# Swaps in a nanobody against a STAS/SEC14 domain protein

A proline at the start of a helix is the landmark of this site. Hydrophobic side chains follow it along the helix, and a short strand runs nearby. The target is a STAS/SEC14 domain-containing protein from Actinomycetota, possibly one domain of a larger protein, and the binder is a 123-residue nanobody.

Target sequence: MAVEVETVGPAQLEWDTGQRRGVLRFVEHGRGGRVEAERLVRRLQGWVGDSAVPYDFLVDCSEIVDVDASWRAIWGEHFRADRDHATLAWFNANPRIQLIVLMFIKGTGVTGQAFATEDEARDWLSGQRVPS

Starting nanobody: QVQLQESGGGLVQAGDSLRLSCAASGRSISNDIVGWFRQAPGKEREFVAASGWETVYADSVKGRFTISRNNAKNTVYLQMNSLKPEDTAVYYCVAVRVPSGGSGLYDPDNGYWGQGTQVTVSS

Structure prediction before any mutation:
Amino acid sequence: MAVEVETVGPAQLEWDTGQRRGVLRFVEHGRGGRVEAERLVRRLQGWVGDSAVPYDFLVDCSEIVDVDASWRAIWGEHFRADRDHATLAWFNANPRIQLIVLMFIKGTGVTGQAFATEDEARDWLSGQRVPS
Amino acid sequence: QVQLQESGGGLVQAGDSLRLSCAASGRSISNDIVGWFRQAPGKEREFVAASGWETVYADSVKGRFTISRNNAKNTVYLQMNSLKPEDTAVYYCVAVRVPSGGSGLYDPDNGYWGQGTQVTVSS
């Protein structure tokens, strides 16, 4: 179905409207900063809307070299506000990124987990949803 | 379930070396990702070093600091050489299990951190 895409610098955010799933990845080795985070969060907020409808968010860390304090603060503010509706999964994280993910989860209170592989992350997200 | 205890901090002069230790108890950390963070007064806690399947350092400490571990002693170390006043901070050890097979590392009720050890570097 419809998949929306926004790319800012090395960072790309996809949104699957039917699944209500965001996918963040870096399309090249790079660092995440304020400009990328501000634009991507604004776009995600538009796709998610104002409702309390659950959504999930998948992060592919394979090309992320680092993310700075502004990036972490901007995404942190967003997911802290959405912590009751968002579920996050990370995969392919190097040891630095995995420790940063732990700090993020504890700081925001969002439901989330880190995994070794994409398949594990996607399977976990599917298990968090209530079957209709 | 894991308990981490940092030690080895103190007051030193610029250019000195210090070795921090982080003793783990309650379970083995041999398969954990381990690391160090630090927090200076009025600043956010910042990443220093991590060790898992590879080792990563913050740019500010690369070449001066070395993370290591002794699995037989269930202990993580941070060797800090050529210390600078800018390295003054409370240093925190962290250890997290990253299981495969769809299990996560999230545990909001267990401390992944030690209590910290103060390092003060005077000029």

Residues are numbered sequentially along each chain, without an antibody numbering scheme. Every structure here is predicted, and every binding outcome is computed from those structures rather than measured. Each trial makes one swap in the template, meaning the best design so far.

## Trial 1: A50T

The sequence containing A50T is predicted to bind the target more loosely. In the template, A50 of the binder's CDR2 rests against the target's proline, P95. With threonine there, the model cannot place the binder reliably, so the new contacts are unknown. A branched side chain may be too bulky this close to the proline ring. The template keeps alanine.

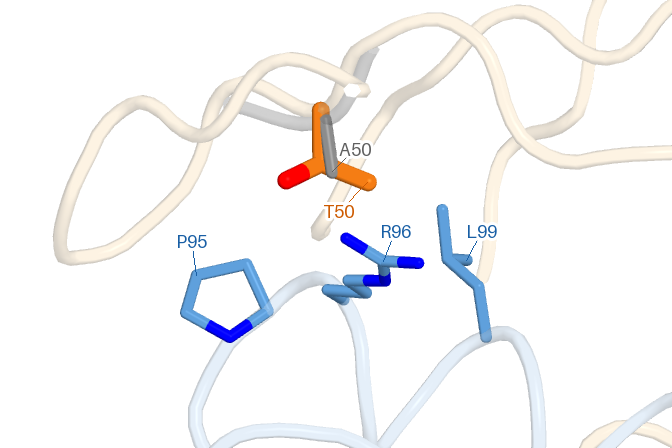
A50T laid onto the earlier design's pose, with the old side chain in gray, the new one in orange and target residues P95, R96 and L99 in blue. Throughout, dashed lines are the polar contacts of just the one model drawn; a bond that most other predictions lack is treated as absent in the text.

## Trial 2: A50W

Relative to the template, predicted binding deteriorates with A50W. A large indole replaces the methyl group that meets target P95, and again no dependable pose emerges. Crowding is a plausible cause, although it cannot be checked without a pose. The swap is dropped.

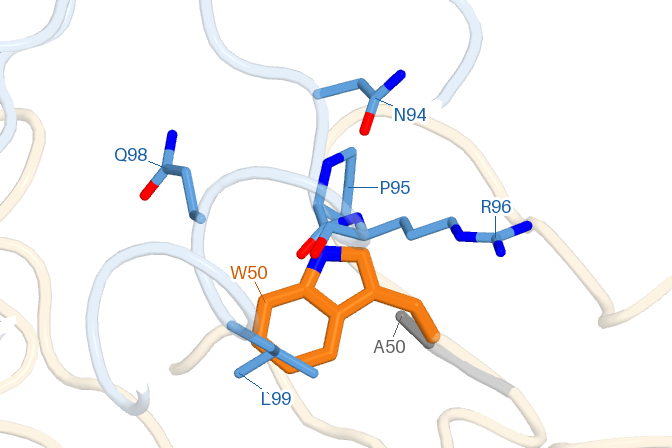
A50W laid onto the earlier design's pose, with target N94, P95, R96, Q98 and L99.

## Trial 3: V98T

It would seem that V98T leaves predicted affinity about where it was. Neither valine nor threonine at this CDR3 position keeps a lasting contact with the target, which may be why the added hydroxyl matters little. Elsewhere, binder R45 reaches target M103 and binder W53 loses target A93. The template is unchanged.

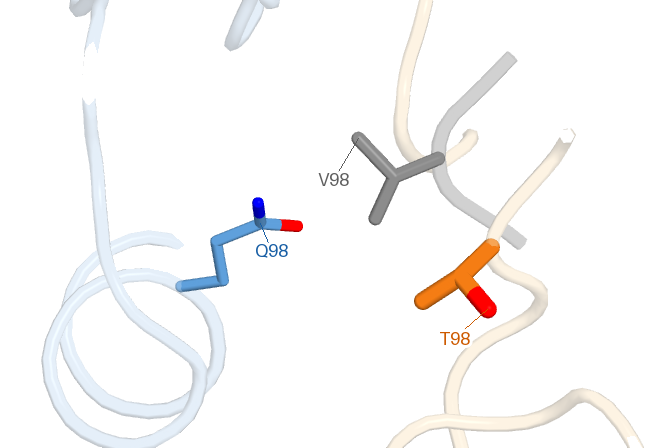
V98T shown with target Q98.

## Trial 4: V56N

The sequence containing V56N is predicted to bind more tightly. The CDR2 valine simply lies against target R96. Asparagine keeps that contact, reaches target N94 and forms a hydrogen bond to the backbone of R96. The gain probably comes from the amide, which can satisfy an exposed backbone group near the start of the helix as valine cannot. This design becomes the template.

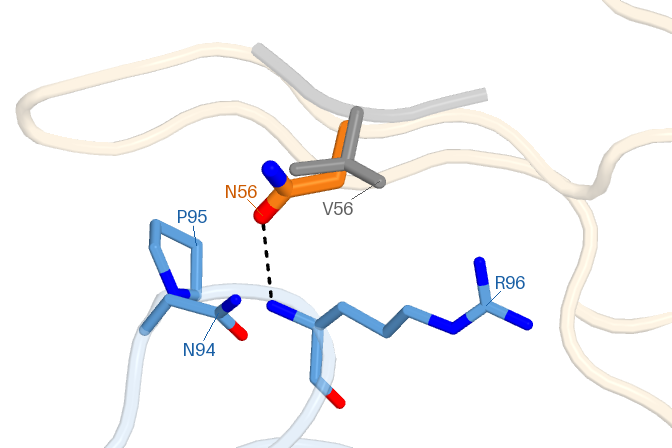
V56N shown with target N94, P95 and R96.

## Trial 5: G101Q

For G101Q, predicted binding stays much the same. The template's CDR3 glycine only grazes target E120, and glutamine does no more. The longer side chain appears to find room but no useful partner, and the template keeps glycine.

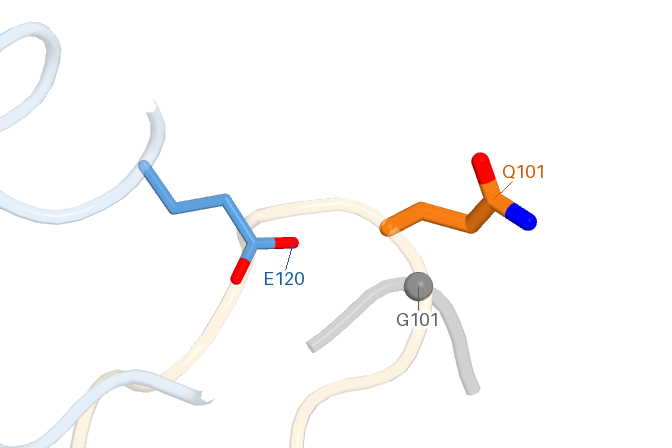
G101Q shown with target E120.

## Trial 6: W53F

W53F appears to leave predicted affinity lower. The CDR2 tryptophan covers target A93, N94 and P95, where a loop leads into the helix. Phenylalanine keeps N94 and P95 but loses A93, and binder F37 loses target I100. These changes are an uncertain explanation, since the A93 contact also disappears in trial 3 at no evident cost. Tryptophan stays.

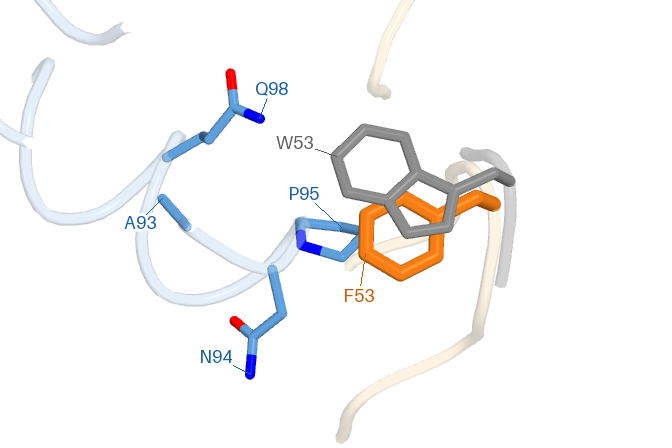
W53F shown with target A93, N94, P95 and Q98.

## Trial 7: A50G

The sequence containing A50G is predicted to bind far more loosely. Glycine removes the methyl group that touches target P95, and the model finds no trustworthy placement for the binder. Taken with threonine and tryptophan, this suggests a close fit in which larger side chains crowd the proline, while glycine leaves a gap or loosens the binder's backbone. Alanine stays.

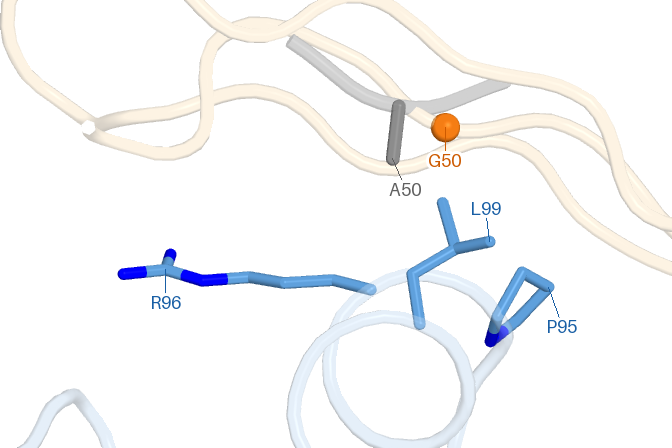
A50G shown with target P95, R96 and L99.

## Trial 8: V94I

With V94I, predicted binding is essentially unchanged. Valine, at the base of CDR3, touches target L99, and the longer isoleucine reaches both L99 and L102. Meanwhile binder F37 loses target I100. Either aliphatic residue seems to suit this hydrophobic patch, and the added contact brings no clear benefit. The swap is not carried forward.

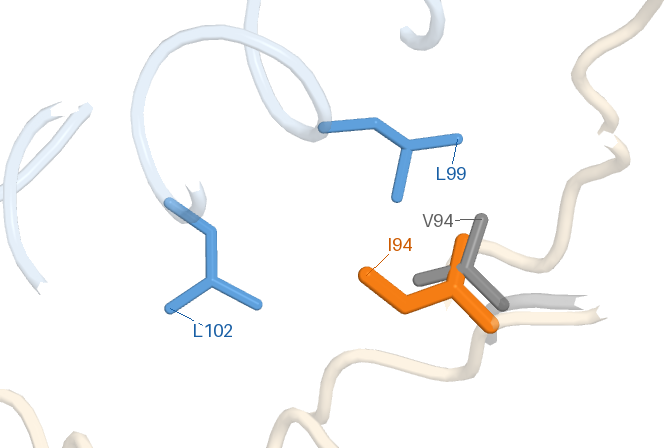
V94I shown with target L99 and L102.

## Trial 9: Y106F

It would seem that Y106F leaves predicted affinity higher. In the template, this CDR3 tyrosine leans on target L102. Phenylalanine settles among target Q98, V101, L102, I105 and A114, and its backbone forms a hydrogen bond with Q113. The neighboring binder residue L105 also gains target A116.

The ring now sits between the helix and the strand, in largely nonpolar surroundings. A hydroxyl is costly to bury without a partner, so removing it plausibly lets the ring seat more fully. This design becomes the template.

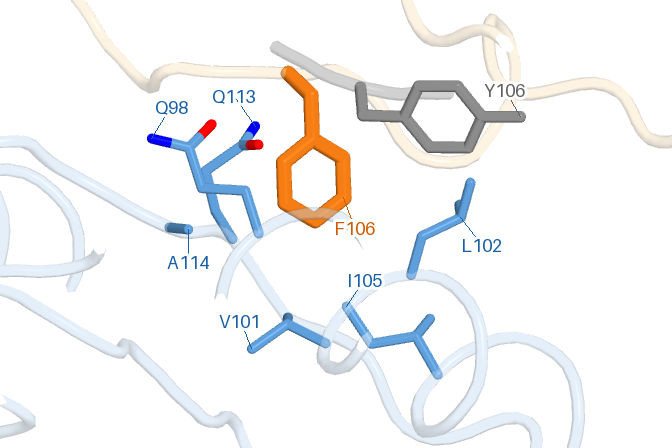
Y106F shown with target Q98, V101, L102, I105, Q113 and A114.

## Trial 10: P108T

The sequence containing P108T is predicted to bind more loosely. The backbone of this CDR3 proline forms a hydrogen bond with target K106. Threonine keeps the bond and adds contacts with target L102 and K106. However, binder L105 loses target Q98 and A116, along with its backbone hydrogen bond to A114. Proline restricts the backbone and may help hold the loop in shape, which could matter more than the local gains. The template keeps it.

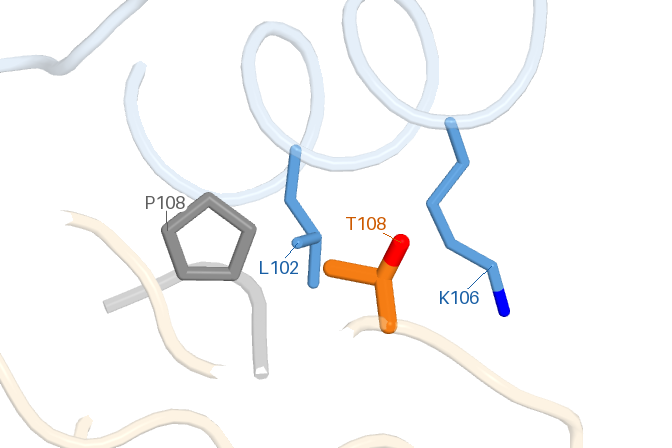
P108T, with the old binder laid onto the new pose beside target L102 and K106.

## Trial 11: L105E

Relative to the template, predicted binding deteriorates sharply with L105E. The CDR3 leucine lies against target Q98, A114, F115 and A116, and pairs backbone to backbone with A114. Glutamate holds no persistent contact at all. Binder F106 also loses target Q98 and V101, although binder V96 gains target L99. A carboxylate probably prefers water to this mostly nonpolar surface and unsettles the neighboring ring as it withdraws. Leucine stays.

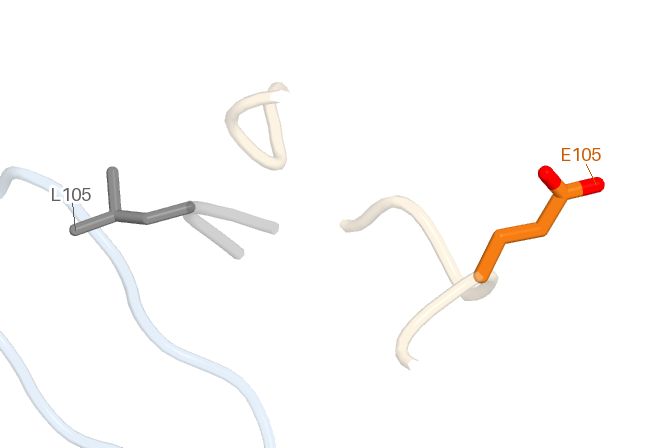
L105E, with the old binder laid onto the new pose and no target residue close enough to be drawn.

## Trial 12: E54L

E54L appears to leave predicted affinity lower. Both glutamate and leucine at this CDR2 position rest against target P95, so the contacts do not explain the decline. Greater hydrophobicity beside the proline does not help here, and the swap is dropped.

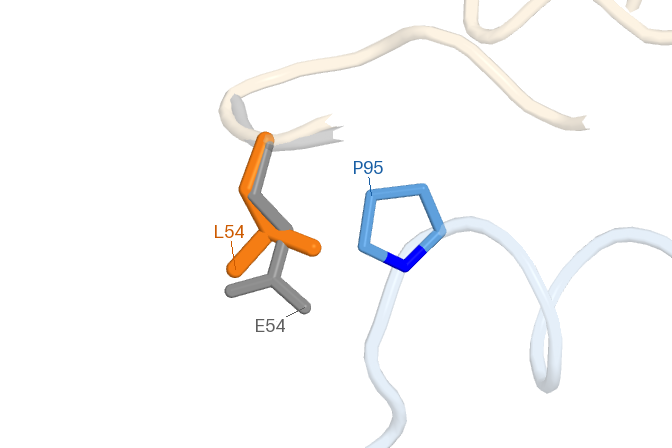
E54L, with the old binder laid onto the new pose beside target P95.

## Trial 13: E54S

The sequence containing E54S is predicted to bind more loosely. Where glutamate sits against target P95, the short serine only brushes N94 and P95, and binder F37 loses target I100. Lost reach cannot account for both swaps at this position, because leucine keeps the proline contact. Glutamate's charge may contribute, though no salt bridge is seen for it. It remains in the template.

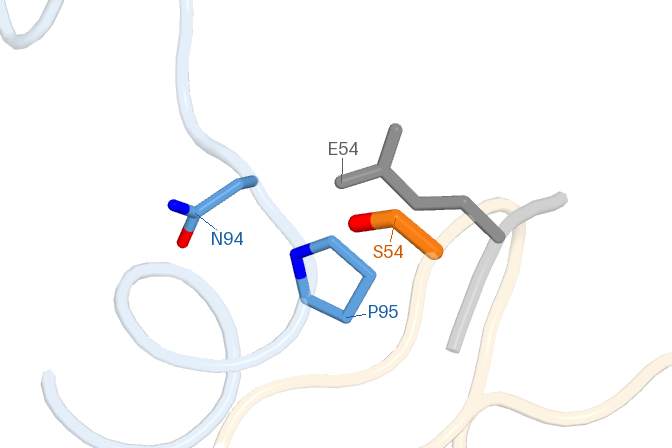
E54S shown with target N94 and P95.

## Trial 14: G111L

With G111L, predicted binding improves. The glycine, near the end of CDR3, makes only glancing contact with target L102 and K106. Leucine fits against L102 and M103, probably covering hydrophobic helix surface that glycine leaves open.

The loop's other contacts shift too. Binder G104 gains backbone hydrogen bonds with target A116 and E120. Binder L105 gains target Q113 but loses Q98, A116 and its backbone bond to A114. The same losses accompany a decline in trial 10, so they evidently do not decide an outcome alone. This design becomes the template.

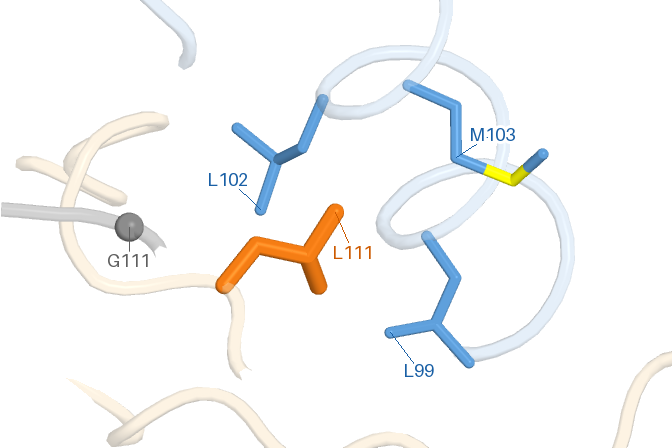
G111L shown with target L99, L102 and M103.

## Trial 15: W53S

It would seem that W53S leaves predicted affinity about where it was. In this template the tryptophan touches target N94 and P95, whereas serine only skims P95. A large ring therefore looks dispensable here, and size alone cannot explain the decline with phenylalanine. The two swaps are made on different templates, and the contacts do not resolve the difference. Tryptophan is retained.

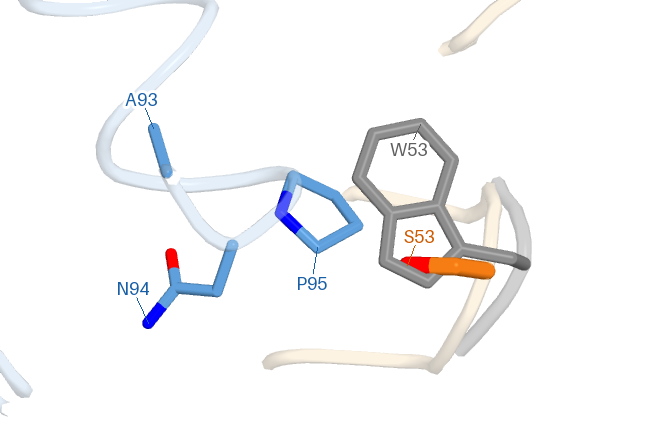
W53S shown with target A93, N94 and P95.

## Trial 16: V96I

The sequence containing V96I is predicted to bind about as tightly as the template. Both side chains at this CDR3 position contact target L102, and the extra carbon finds no new partner. The template keeps valine.

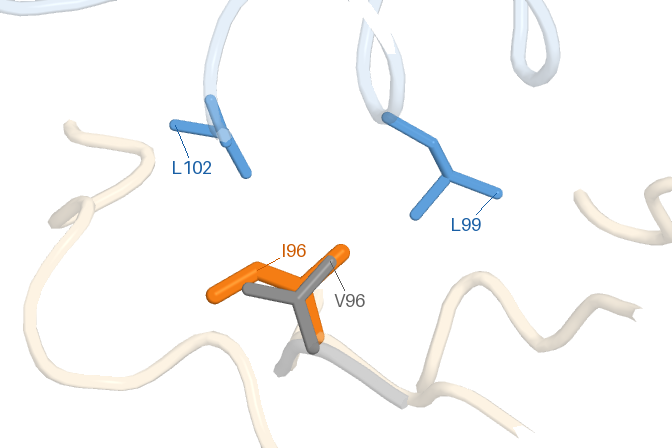
V96I shown with target L99 and L102.

## The resulting design

The best design overall carries V56N, Y106F and G111L. It is predicted to bind far better than the starting nanobody, and its interface is modelled with confidence.

Final sequence: QVQLQESGGGLVQAGDSLRLSCAASGRSISNDIVGWFRQAPGKEREFVAASGWETNYADSVKGRFTISRNNAKNTVYLQMNSLKPEDTAVYYCVAVRVPSGGSGLFDPDNLYWGQGTQVTVSS

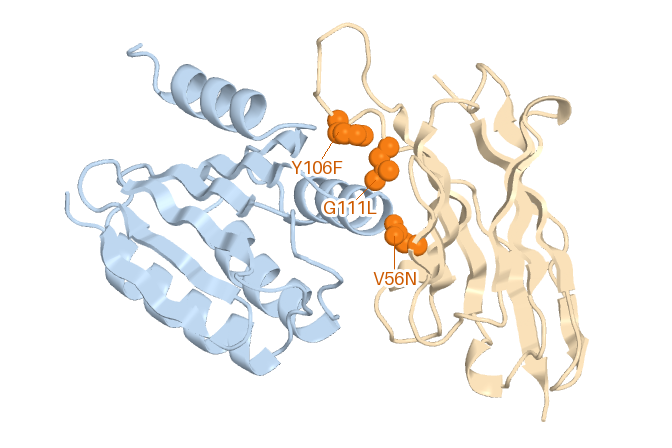
The whole final complex, with the target in pale blue, the binder in pale orange and the side chains that differ from the start as orange spheres.

## What this target wants from a binder

At the start of the target's helix, the predictions favor a close fit and well-placed polar groups. Binder position 50 does best with alanine against target P95, position 54 with glutamate, and position 56 with an asparagine that bonds to the backbone of target R96. Position 53 is less clear, tolerating serine but not phenylalanine.

Along the helix, they favor nonpolar cover for target L99, L102 and M103. Binder I33, F37, V94, V96, L111 and W113 supply it, and valine or isoleucine serves about equally at 94 and 96. Toward the target's strand, Q113 to F115, they favor leucine at binder position 105 and phenylalanine at 106, with proline at 108. The final model also has salt bridges from binder D59 to target R31 and from binder D109 to target K106, which no trial tests.

The predictions argue against enlarging or removing the side chain at binder position 50, placing a negative charge at 105, keeping the ring hydroxyl at 106, or trading the proline at 108 for threonine. The swaps tried at binder positions 98 and 101, which have little contact with the target, offer no predicted gain.